# Designing a nanobody against RimM

The target is ribosome maturation factor RimM from Gammaproteobacteria, possibly a single domain of it.

Target sequence: MSMKGKETMSNEKIVVGKFGATYGIRGWLKVFSYTDNAESIFDYSPWYINQKGKWVEYKVESWKRHNKGMVAKLEDMDVREDAHLMTNFEIAIDPAVLPELSED

Starting nanobody, numbered sequentially along the chain: EVQLVESGGGLVQAGGSLRLSCVASGITDGLYIMAWYRQPPGNERDWVATIVRDLKIYADSVKGRFTVSRDNAKNTLYLQMNSLEPEDTATYYCWDYNRKIWGQGTLVTVSS

All structures and effects on binding described here are computed predictions, not measurements.

## Candidate 1

Changing the nanobody's Ile33 to Trp, in CDR1, is predicted to strengthen binding. Isoleucine touches the target's Ile14 and Pro95; the broad tryptophan ring keeps both and also reaches Glu12 and Lys13. The added coverage plausibly helps, although the nanobody also shifts position, gaining and losing contacts elsewhere. This design becomes the baseline.

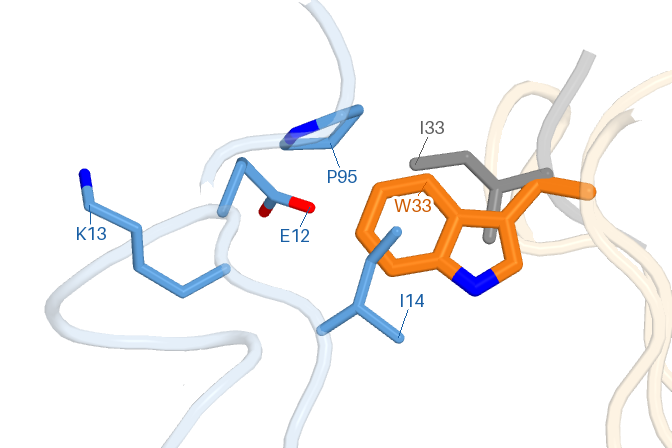
Ile33 to Trp beside target Glu12, Lys13, Ile14 and Pro95, with the old side chain gray, the new one orange and target residues blue. The close-ups each come from a single predicted structure, whose polar contacts are dashed; some don't hold up in repeat predictions, and the text doesn't count them.

## Candidate 2

With Tyr97 to Ile in the nanobody's CDR3, the modelled interaction gets weaker. Tyrosine has no consistent target contact in the baseline, yet the variant cannot be placed reliably on RimM. The contacts do not explain this, and Tyr97 stays.

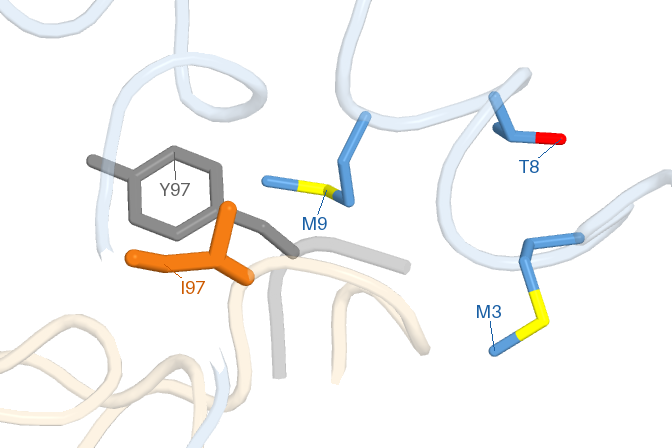
Tyr97 to Ile, with target Met3, Thr8 and Met9.

## Candidate 3

Leu55 to Val, in the nanobody's CDR2, is predicted to weaken binding greatly. Leucine rests against a hydrophobic patch made of the target's Ile14, Tyr44 and Leu98, whereas the valine variant has no dependable placement. Valine is shorter and branches next to the backbone, so it may fill the patch poorly. Leucine is kept.

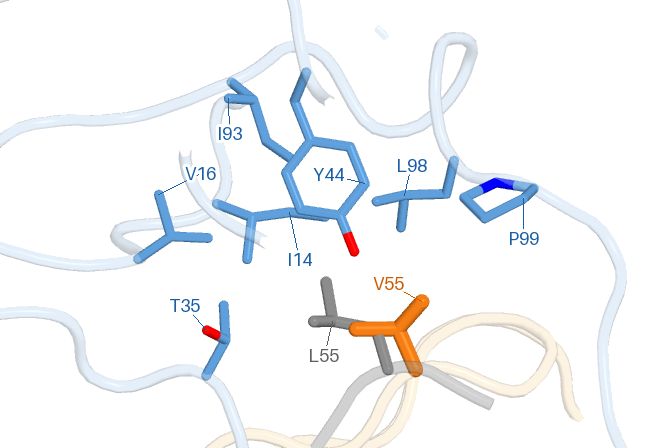
Leu55 to Val, with target residues including Ile14, Tyr44 and Leu98.

## Candidate 4

Substituting Tyr58 to Glu in CDR2 makes the modelled interaction much weaker. The nanobody's tyrosine forms a backbone-to-backbone hydrogen bond with target Tyr34 and lies against target Asp36. With glutamate, the arrangement of the complex becomes uncertain. Removing the ring and putting a negative charge near an aspartate could both contribute. The baseline is unchanged.

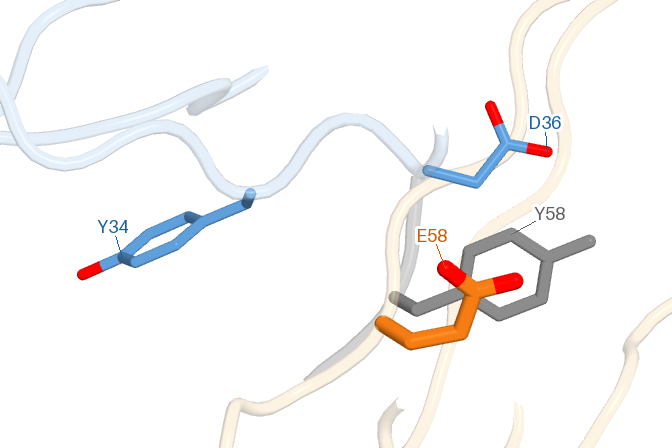
Tyr58 to Glu, with target Tyr34 and Asp36.

## Candidate 5

Next comes Trp33 to Leu in the nanobody's CDR1, and predicted binding weakens sharply. Tryptophan spans the target's Glu12, Lys13, Ile14 and Pro95, while leucine yields no convincing complex. Together with the original isoleucine, this suggests that the site favors a large, flat ring over a smaller aliphatic group. Trp33 remains.

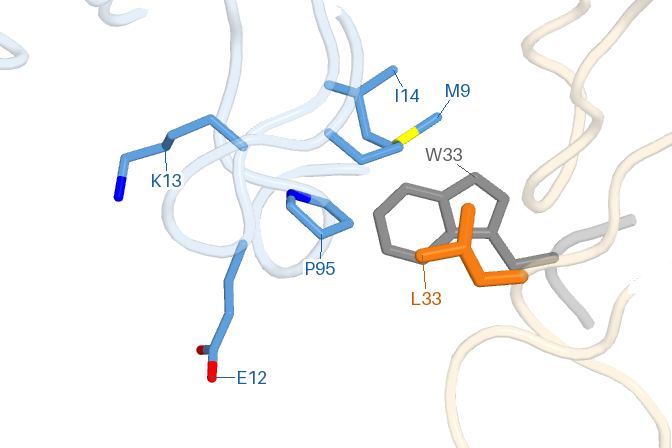
Trp33 to Leu, with target Met9, Glu12, Lys13, Ile14 and Pro95.

## Candidate 6

Val52 to Leu, in the nanobody's CDR2, is predicted to weaken binding. Valine sits against the target's Ile14 and Leu98, and the leucine variant finds no reliable position. Both side chains are hydrophobic, so the likely problem is size or shape. Valine stays.

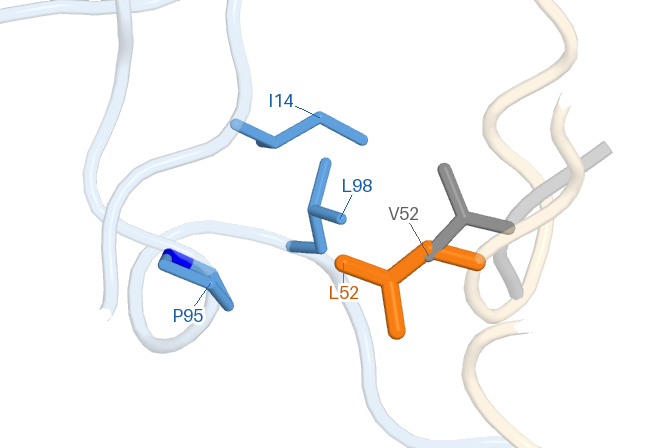
Val52 to Leu, with target Ile14, Pro95 and Leu98.

## Candidate 7

Changing Arg53 to Gly in CDR2 leaves the modelled interaction about the same. Arginine hydrogen-bonds to the backbone of target Leu98 and Pro99 and touches Leu98 and Glu100; glycine only grazes Leu101. The nanobody's Tyr32 and Arg70 gain contact with target Leu101, perhaps compensating. Hydrogen bonds in a model are not necessarily essential ones. The baseline keeps Arg53.

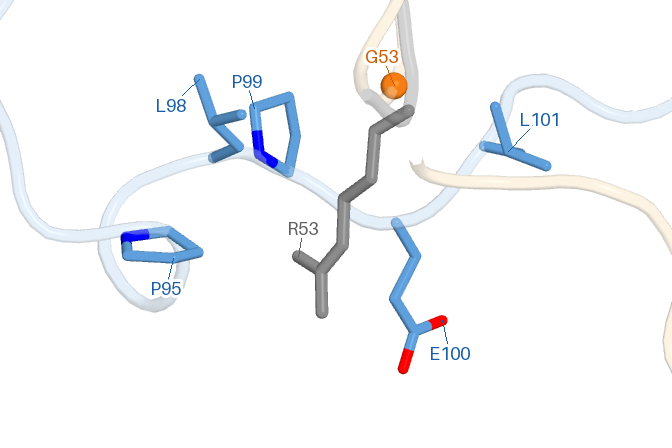
Arg53 to Gly, with target Pro95 and Leu98 through Leu101.

## Candidate 8

With Ile57 to Leu in CDR2, the modelled interaction gets stronger. Leucine keeps isoleucine's contacts with target Tyr34 and Thr35 and adds Val16, on a target strand. Moving the branch farther from the backbone seems to bring this hydrophobic neighbor within reach. Elsewhere, the nanobody's Lys63 gains contact with target Tyr34, and its Leu55 loses target Ile14. The baseline now carries Trp33 and Leu57.

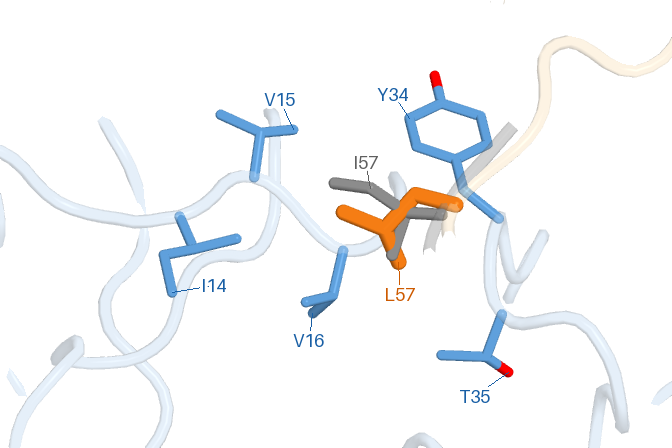
Ile57 to Leu, with target Ile14, Val15, Val16, Tyr34 and Thr35.

## Candidate 9

The nanobody substitution Leu55 to Ile is predicted to weaken binding by a large margin. Both residues touch target Tyr44 and Leu98, but the nanobody shifts, its Arg53 losing target Glu100 and its Lys63 losing contact with target Tyr34. Isoleucine, like valine, branches beside the backbone, a shape that may fit poorly here. Leu55 is retained.

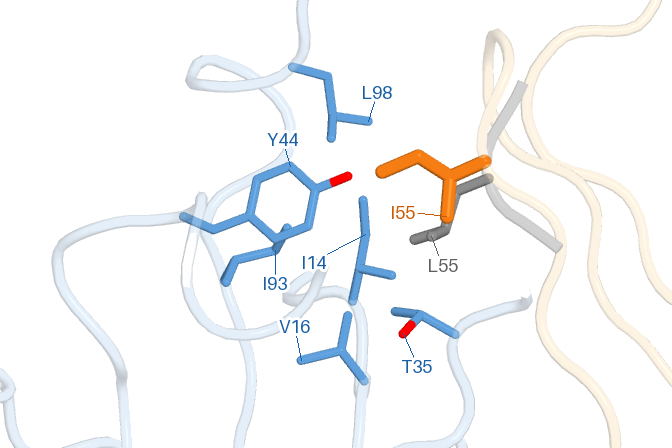
Leu55 to Ile, with target residues including Val16, Tyr44 and Leu98.

## Candidate 10

Lys100 to Ser, in the nanobody's CDR3, makes little difference to predicted binding. Lysine only brushes target Glu7, and serine has no lasting contact. So marginal a position probably has little to lose in this baseline, which keeps its lysine.

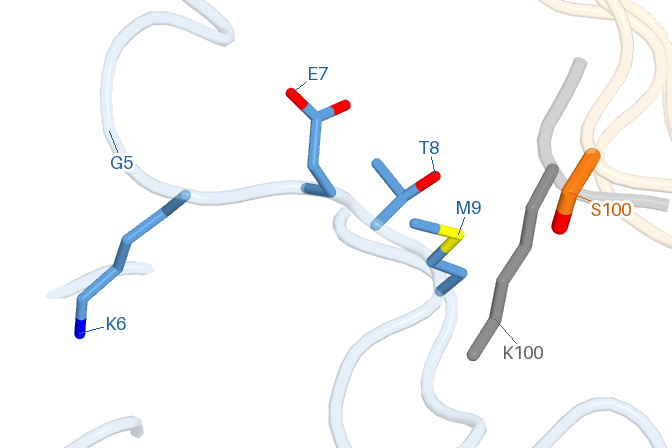
Lys100 to Ser, with target Gly5 through Met9.

## Candidate 11

After Tyr58 to Phe in the nanobody's CDR2, the modelled interaction is essentially unchanged. Phenylalanine preserves both the backbone hydrogen bond with target Tyr34 and the contact with Asp36. Set beside the glutamate result, this suggests that the ring suits the site and the hydroxyl is dispensable. Tyr58 stays.

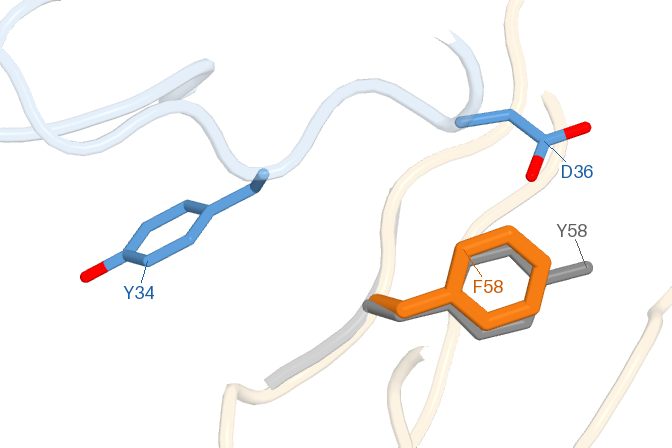
Tyr58 to Phe, with target Tyr34 and Asp36.

## Candidate 12

Changing the nanobody's Leu55 to Tyr makes the modelled interaction far weaker. Leucine contacts target Tyr44 and Leu98, while the tyrosine variant cannot be positioned with confidence. A bulky ring tipped with a polar hydroxyl may be hard to accommodate in this hydrophobic patch. The substitution is dropped.

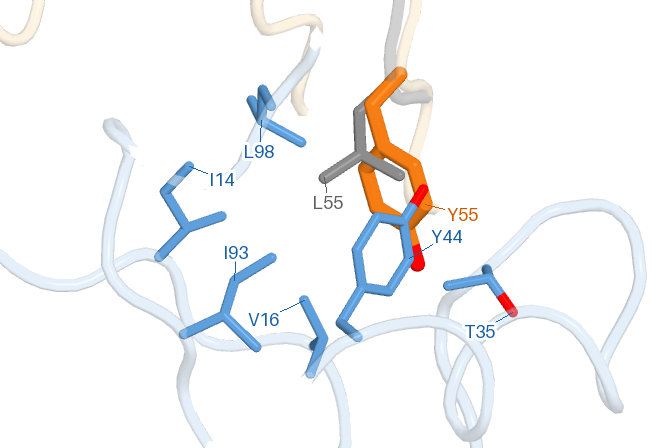
Leu55 to Tyr, laid onto the earlier design's pose, with target residues including Ile14, Tyr44 and Leu98.

## Candidate 13

Leu55 to Met in the nanobody is predicted to weaken binding. Methionine keeps target Tyr44 and Leu98 and extends to Ile14, Val16 and Ile93, so touching more residues does not guarantee a better fit. Its flexibility may be a cost, and the nanobody's Lys63 also loses contact with target Tyr34. The baseline keeps leucine.

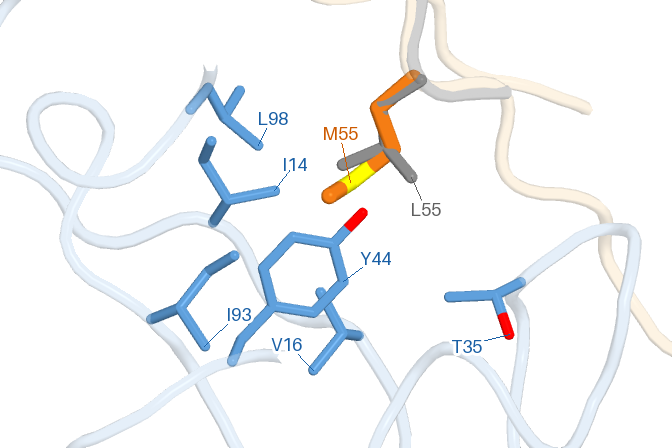
Leu55 to Met, with target Ile14, Val16, Thr35, Tyr44, Ile93 and Leu98.

## Candidate 14

Tyr97 to Gln, in the nanobody's CDR3, is predicted to strengthen binding. Tyrosine now just skims target Glu12, whereas glutamine hydrogen-bonds to it. An amide is a natural partner for an acidic residue, offering a bond that the isoleucine side chain tried earlier could not make. The nanobody's Leu55 also regains target Ile14, and its Arg53 touches target Leu101. Gln97 joins Trp33 and Leu57 in the baseline.

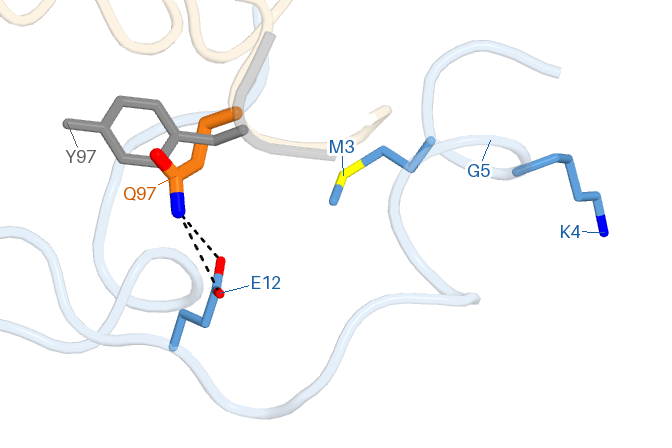
Tyr97 to Gln, with target Met3, Lys4, Gly5 and Glu12.

## Candidate 15

With Gly30 to Ser in the nanobody's CDR1, predicted binding holds roughly steady. Neither residue makes a consistent target contact, so the added hydroxyl appears to have nothing to engage. Gly30 remains.

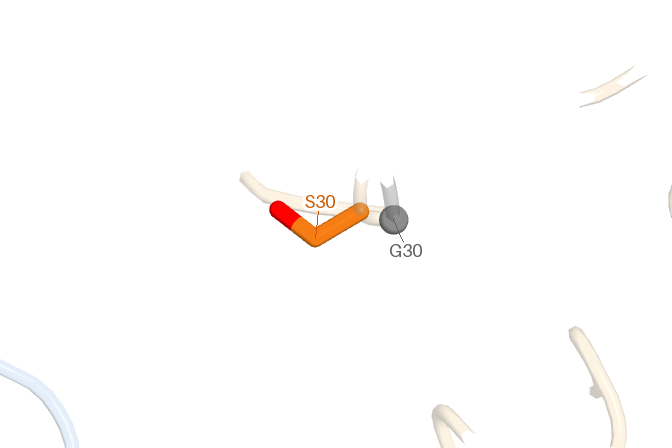
Gly30 to Ser, with no target residue close enough to be drawn.

## Candidate 16

When the nanobody's Leu55 changes to Phe, the modelled interaction gets weaker. The ring keeps target Tyr44 and Leu98 and adds Val16, Thr35 and Ile93, but loses Ile14. It may be too bulky to sit as leucine does. The penalty is milder than tyrosine's on the previous baseline, consistent with a patch that disfavors a hydroxyl. Leu55 stays.

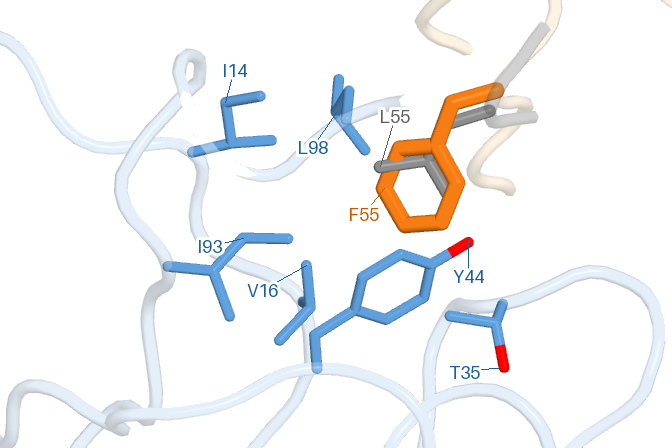
Leu55 to Phe, with target Ile14, Val16, Thr35, Tyr44, Ile93 and Leu98.

## Candidate 17

Tyr32 to Asn, in CDR1, has little effect on the modelled interaction. Tyrosine touches target Lys6 and Leu101, and asparagine holds neither. The nanobody's Arg53 gains a salt bridge with target Glu100, which may offset the loss, or the tyrosine may simply contribute little. The baseline is unchanged.

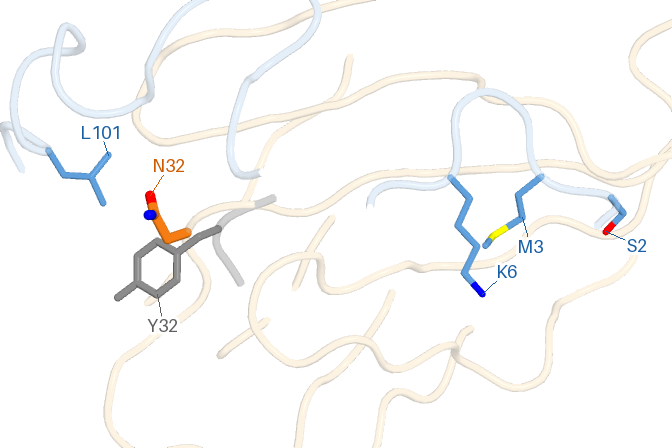
Tyr32 to Asn, with target Ser2, Met3, Lys6 and Leu101.

## Candidate 18

Changing Asp54 to His in the nanobody's CDR2 leaves predicted binding much as it is. Aspartate makes only glancing contact with target Leu101, while histidine lies against Pro99 and Leu101. As at nanobody position 53, contacts with this target loop seem to matter little. Asp54 is kept.

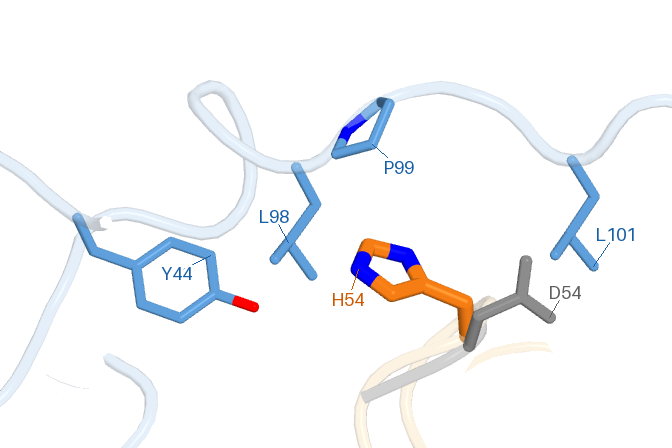
Asp54 to His, with target Tyr44, Leu98, Pro99 and Leu101.

## The resulting design

The best design is candidate 14, which combines Ile33 to Trp, Ile57 to Leu and Tyr97 to Gln. Its interface is modelled with confidence, and it is predicted to bind far more strongly than the starting nanobody.

Final sequence: EVQLVESGGGLVQAGGSLRLSCVASGITDGLYWMAWYRQPPGNERDWVATIVRDLKLYADSVKGRFTVSRDNAKNTLYLQMNSLEPEDTATYYCWDQNRKIWGQGTLVTVSS

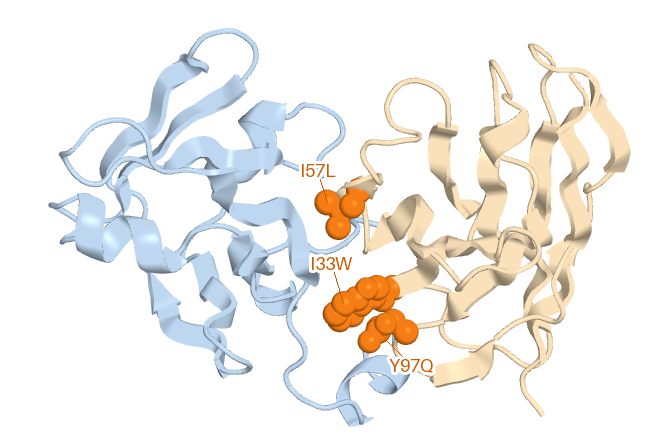
The final complex, with the target pale blue, the nanobody pale orange and side chains that differ from the start as orange spheres.

## What RimM wants from a binder

The predictions favor closely fitted hydrophobic side chains around the target's Ile14, Val16, Tyr44, Pro95 and Leu98. On the nanobody, that means a broad tryptophan at 33, a compact valine at 52, and leucines at 55 and 57. Position 55 appears especially demanding, since all five alternatives weaken predicted binding.

Polar contacts surround this core. The nanobody's Lys56 and Tyr58 pair backbone to backbone with target Asp36 and Tyr34, respectively, and position 58 accepts either tyrosine or phenylalanine. At 97, the predictions favor glutamine, which hydrogen-bonds to target Glu12. Nanobody Lys100 forms a salt bridge with that same glutamate in the final model, though its importance there is untested. Nanobody positions 30, 32, 53 and 54 each tolerate the one substitution tried.

The predictions argue against smaller aliphatic residues at nanobody position 33, leucine at 52, glutamate at 58 and isoleucine at 97. At 55, they disfavor above all a branch next to the backbone or a hydroxyl-bearing ring.